Target, profilin-1 (pfn-1) from Caenorhabditis elegans: MSGWNAYIDTMTAAAPSIKRCAIVGAADGSVWARTEADNVFKASEEELKTFVALFNDVTQVPAKGADIEGVHYVVPRTEESLIFGKKENTGFFAVKTKSAVLIAVYEGPNEVAAQVRKAVESMQTYLNNAGY

Starting binder, a nanobody (VHH): EVQLVESGGGLVQPGGSLTLSCAASGFTFDTYAMAWYRQAPGKKRELVAGVGVGGPTVYMDSVKGRFTISRDNAKNSVYLQMNSLRAEDTAVYYCAAPGEAPEGYGFDYWGQGTLVTVSS

The site on profilin spans strand residues H72 to V74, K86 and K87, loop residues including P76, R77, E79 and E88, and helical segments at P62 to K64 and N110 to R117. It mixes nonpolar surface with charges of both signs. Both chains are numbered sequentially, with no antibody numbering scheme. All structures and effects on binding here are a prediction model's plausible estimates, not measurements.

Trial 1 makes A33K in the binder's CDR1. The starting design has no reliable pose, so the alanine's contacts are unknown. The mutation is predicted to be deleterious. The variant cannot be placed reliably either, leaving no structural explanation, and the starting design remains the current lead.

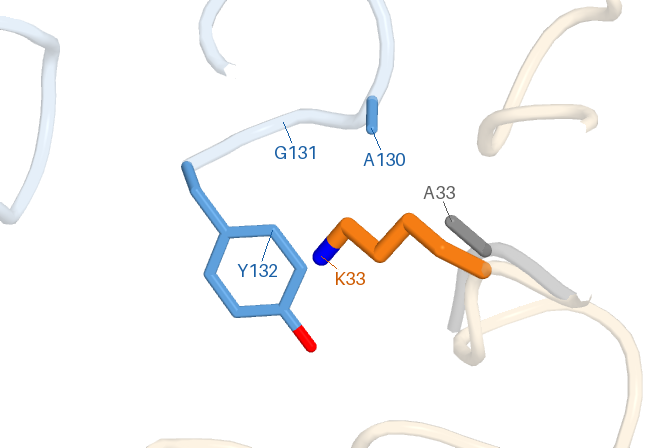
A33K near target A130, G131 and Y132, with the old binder overlaid on the new pose, the old side chain gray, the new one orange and target residues blue. The close-ups each come from a single predicted structure, whose polar contacts are dashed; a bond that most other predictions lack is treated as absent in the text.

Trial 2 makes G54A in CDR2, again with no known contacts for the old residue. Predicted binding is stronger, and this variant becomes the current lead. A defined pose emerges in which binder A54 rests against target A63 and their backbones form a hydrogen bond. The added methyl group may both supply contact and restrain a flexible loop.

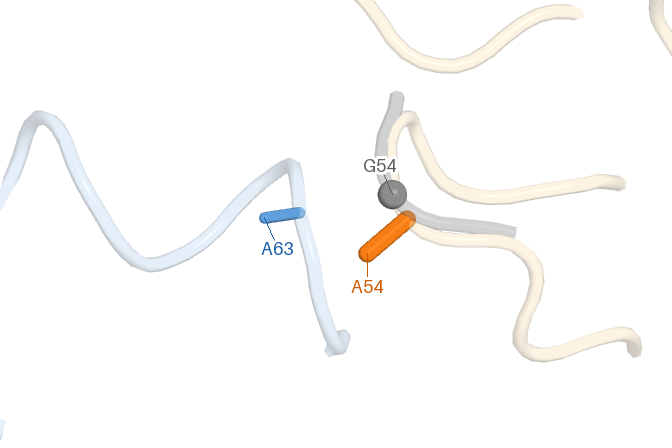
G54A beside target A63.

Trial 3 tests V53T next door, where the valine touches target A63 and shares a backbone hydrogen bond with target P62. The mutation is predicted to be beneficial and is kept. Threonine retains that bond, lies against P62 and adds a hydrogen bond to the backbone of A63. Similar to valine in shape but bearing a hydroxyl, it probably suits this exposed backbone better.

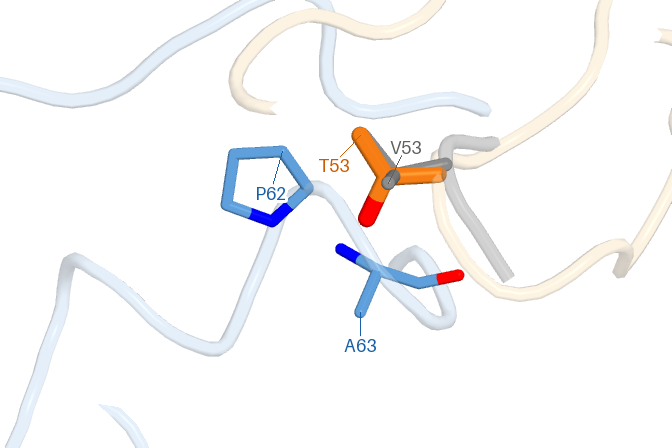
V53T with target P62 and A63.

Trial 4 introduces G99F in CDR3, where the glycine has a backbone hydrogen bond to target R77. Predicted binding is far weaker, and the variant has no dependable pose. The loop may be unable to accommodate a nonpolar ring in its bound shape.

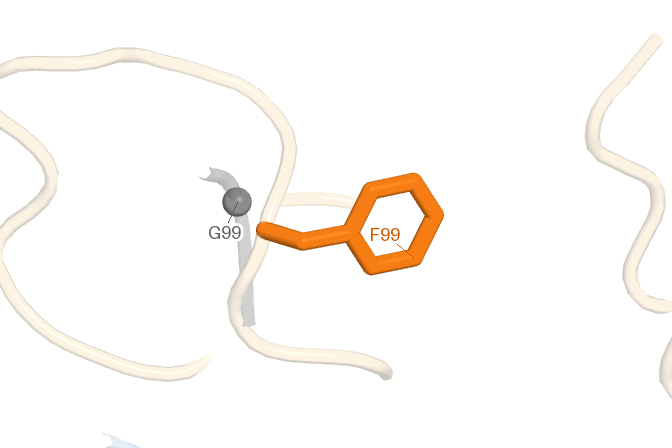
G99F, with no target residue near enough to draw.

Trial 5 returns to A33K, now in a lead whose alanine sits against target P76 and forms a backbone hydrogen bond with it. The mutation is predicted to destabilize the complex severely. No credible pose remains, suggesting that this close approach of the chains leaves no room for a long, charged side chain.

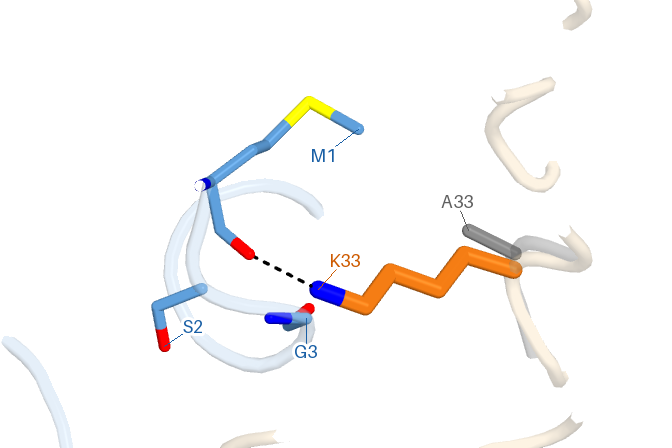
A33K near target M1, S2 and G3, with the old binder overlaid on the new pose.

Trial 6 makes V51W at a CDR2 residue that only grazes target V74. The mutation is predicted to be neutral and is not kept. Tryptophan also just brushes V74, so its bulk adds little direct contact. Changes elsewhere may cancel out: binder P56 gains contact with target H72, for example, while binder L47 loses contact with target E88.

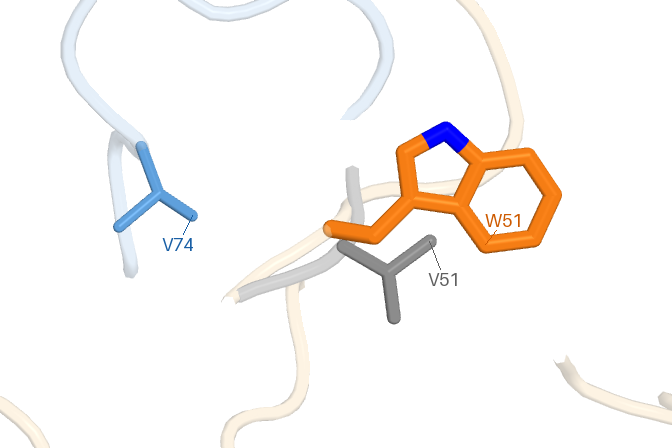
V51W beside target V74.

Trial 7 tests F107N in CDR3, replacing a ring that lies against target V74, P76 and K86. Predicted binding is much weaker, and the binder's placement becomes uncertain. A small, polar asparagine probably cannot cover the surface formed by valine, proline and the hydrocarbon stem of lysine.

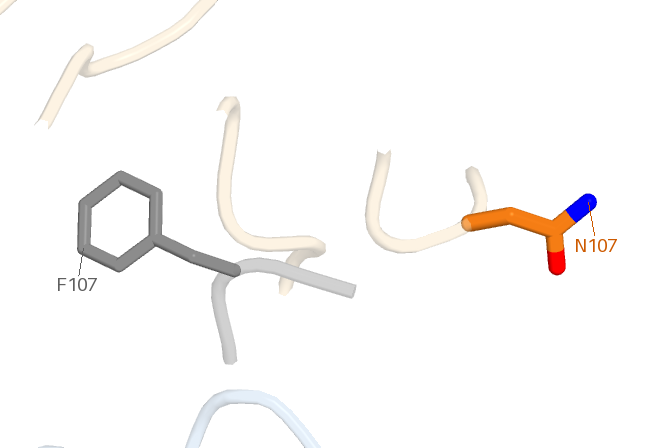
F107N, with the old binder overlaid on the new pose and no target residue near enough to draw.

Trial 8 makes G99M, at the glycine whose backbone bonds to target R77. The mutation is predicted to be strongly deleterious. As with phenylalanine, no reliable pose results, so a flexible nonpolar side chain seems no more acceptable than an aromatic one.

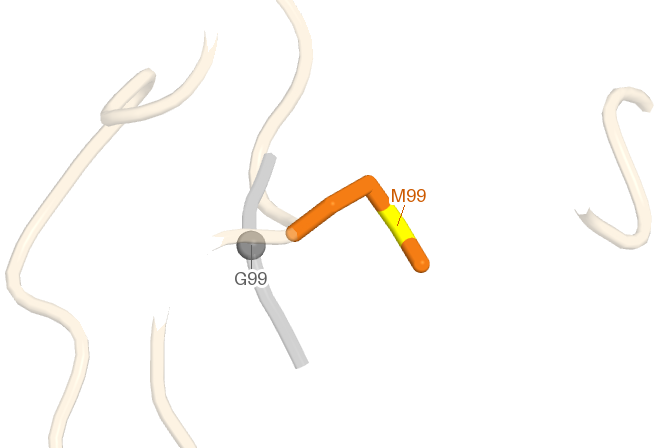
G99M, with no target residue near enough to draw.

Trial 9 makes G99K at the same glycine, still bonded to target R77. Predicted binding is far stronger, and the variant becomes the current lead. Lysine keeps the backbone bond but adds no contact of its own. Elsewhere, binder T57 gains contact with target K64 and V74, and binder A101 with target E79. Binder P56 leaves target K64, and backbone hydrogen bonds from binder A101 and Y105 are lost.

Size alone therefore cannot explain the results at position 99. A charged tip may stay comfortably in solvent and favor a loop shape that phenylalanine and methionine disturb, but the contacts do not establish this.

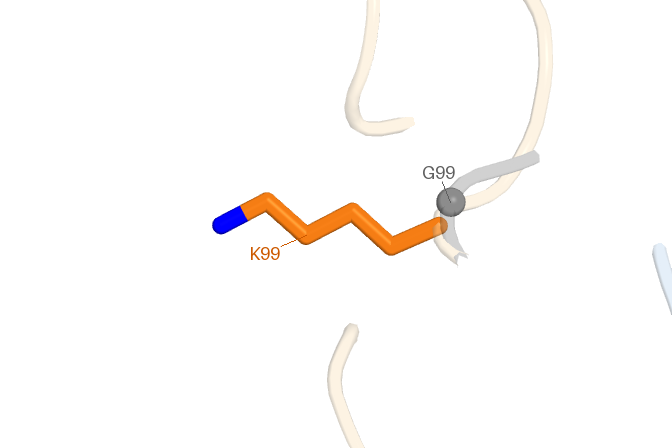
G99K, with no target residue near enough to draw.

Trial 10 tests P56Q in CDR2, where the proline now has no persistent target contact. Predicted binding is essentially unchanged, and proline stays. Glutamine touches target K64 and hydrogen bonds to target H72. These gains may be offset, since binder A54 loses its backbone bond to target A63 and binder T57 leaves target K64 and V74.

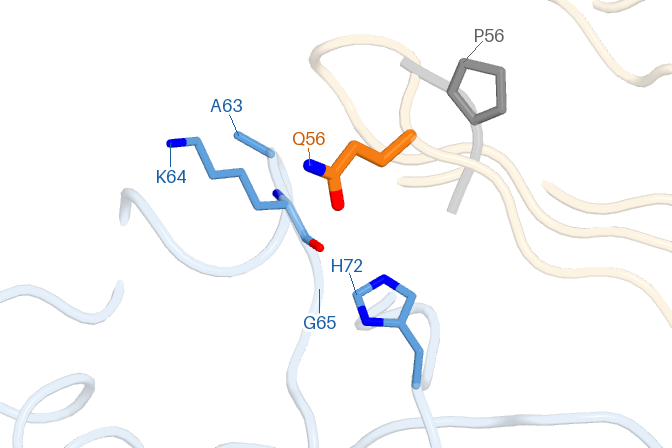
P56Q with target A63, K64, G65 and H72.

Trial 11 introduces V58R, at a CDR2 valine nestled against target H72, Y73, V74 and K87. The mutation is predicted to destabilize the complex greatly. Arginine forms a salt bridge with target E88 and a hydrogen bond to the H72 backbone, but gives up packing against H72 and Y73 and brings positive charge close to K87. Binder framework residue L47 also loses its contacts with target K86, K87 and E88. Lost packing and repulsion apparently outweigh the new polar interactions.

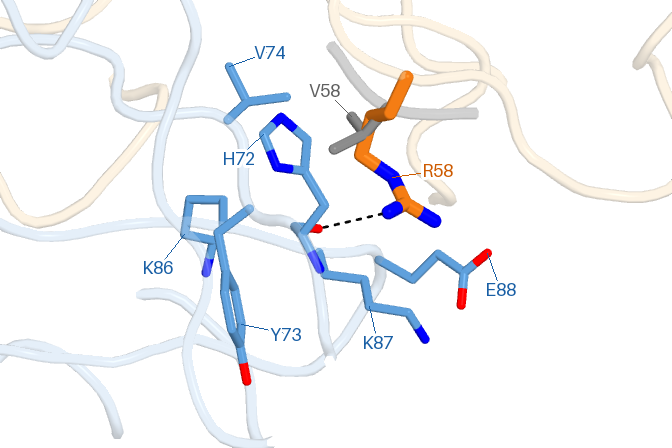
V58R with target H72 to V74 and K86 to E88.

Trial 12 makes D108R in CDR3, where the aspartate has no consistent target contact. Predicted binding is far weaker, with no trustworthy pose. Direct contacts do not explain this. The charge reversal may alter the loop or be unfavorable near a site rich in lysine and arginine.

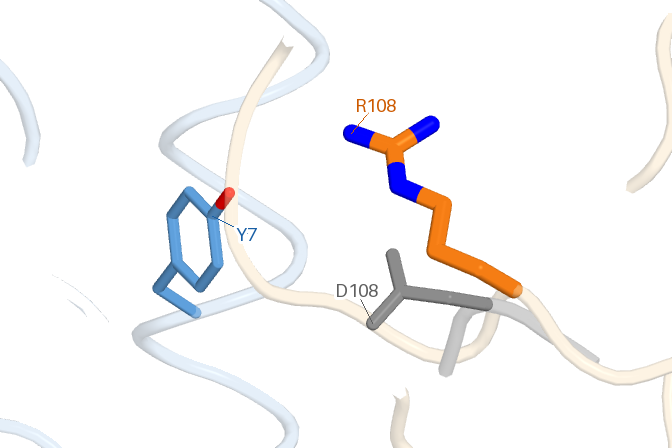
D108R near target Y7, with the old binder overlaid on the new pose.

Trial 13 tests P56S, again replacing the proline that lacks a steady partner. The mutation is predicted to be neutral and is set aside. Serine touches target K64 and hydrogen bonds to the backbones of target A63 and K64. In what may be an even trade, binder T57 loses its packing and binder F107 its backbone bond to target N110.

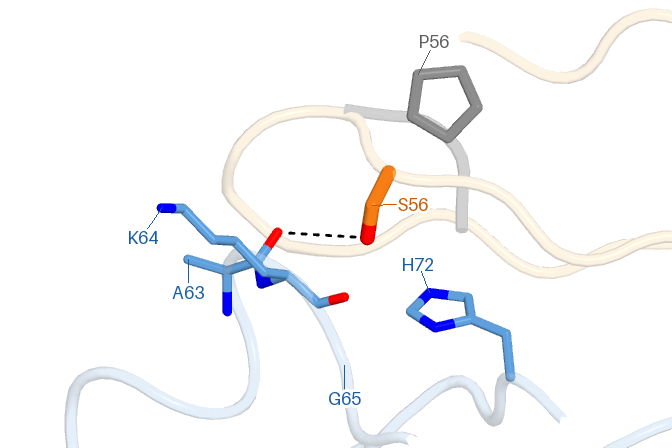
P56S with target A63, K64, G65 and H72.

Trial 14 makes P56D at the same unengaged proline. It is predicted to stabilize the complex and joins the current lead. Aspartate lies against target K64 and H72 and hydrogen bonds to H72, with the same losses at binder A54 and T57 that glutamine causes. Since the two variants make similar contacts, negative charge near K64 is a plausible advantage, although no salt bridge is modelled.

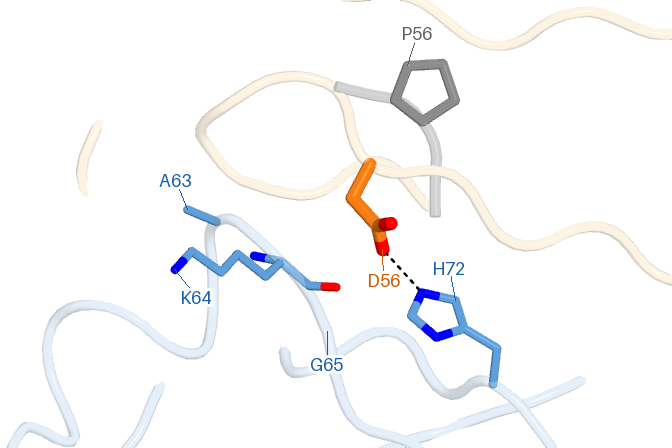
P56D with target A63, K64, G65 and H72.

Trial 15 makes D56K, replacing the aspartate that engages target K64 and H72. Predicted binding is weaker, so aspartate stays. Lysine still touches H72 but loses the hydrogen bond and the K64 contact, consistent with repulsion between the two lysines.

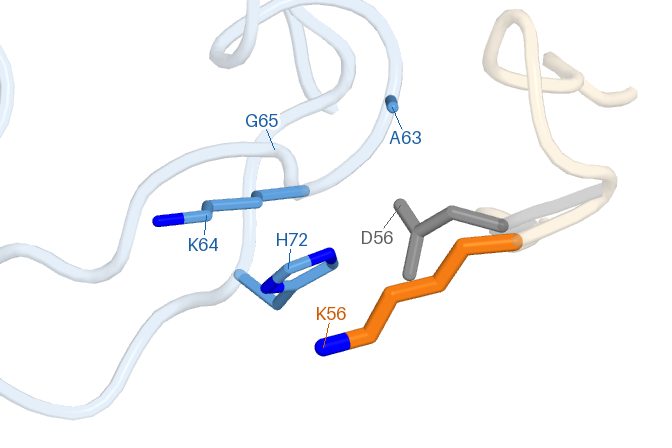
D56K with target A63, K64, G65 and H72.

The best design of the series is V53T+G54A+P56D+G99K, with a confidently modelled interface and far stronger predicted binding than the start: EVQLVESGGGLVQPGGSLTLSCAASGFTFDTYAMAWYRQAPGKKRELVAGVGTAGDTVYMDSVKGRFTISRDNAKNSVYLQMNSLRAEDTAVYYCAAPKEAPEGYGFDYWGQGTLVTVSS

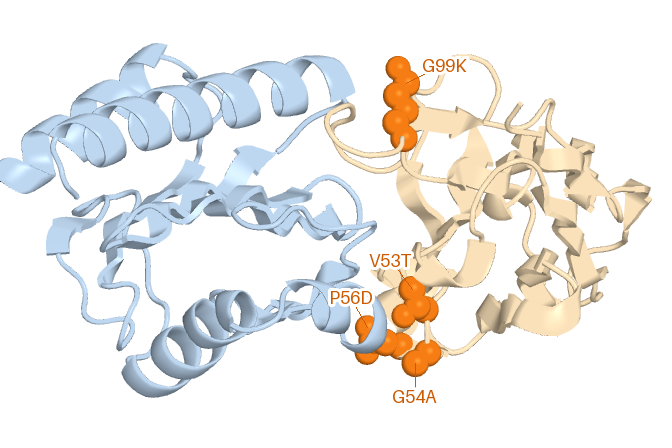
The whole final complex, with the target pale blue, the binder pale orange and side chains that differ from the start as orange spheres.

Against this target, the predictions favor a binder whose CDR2 and CDR3 carry most of the interface. In CDR2, they favor threonine at 53 and alanine at 54 against target P62 and A63, aspartate at 56 beside target K64 and H72, and a compact nonpolar valine at 58 on the target's strands. In CDR3, they favor aromatic F107 over target V74, P76 and K86, and lysine at 99, whose benefit appears indirect. In CDR1, small A33 suits the close approach to target P76. Binder Y105 against the target's A113 to R117 segment and binder L47 against target K86 to E88 extend the modelled interface, though neither is varied here.

The predictions disfavor positive side chains at binder positions 33, 56, 58 and 108, the last of which hydrogen bonds to target N110 as aspartate in the final design. They also disfavor large nonpolar residues at 99 and a small polar one at 107. Added hydrogen bonds and salt bridges bring no assured predicted gain when neighboring packing is lost.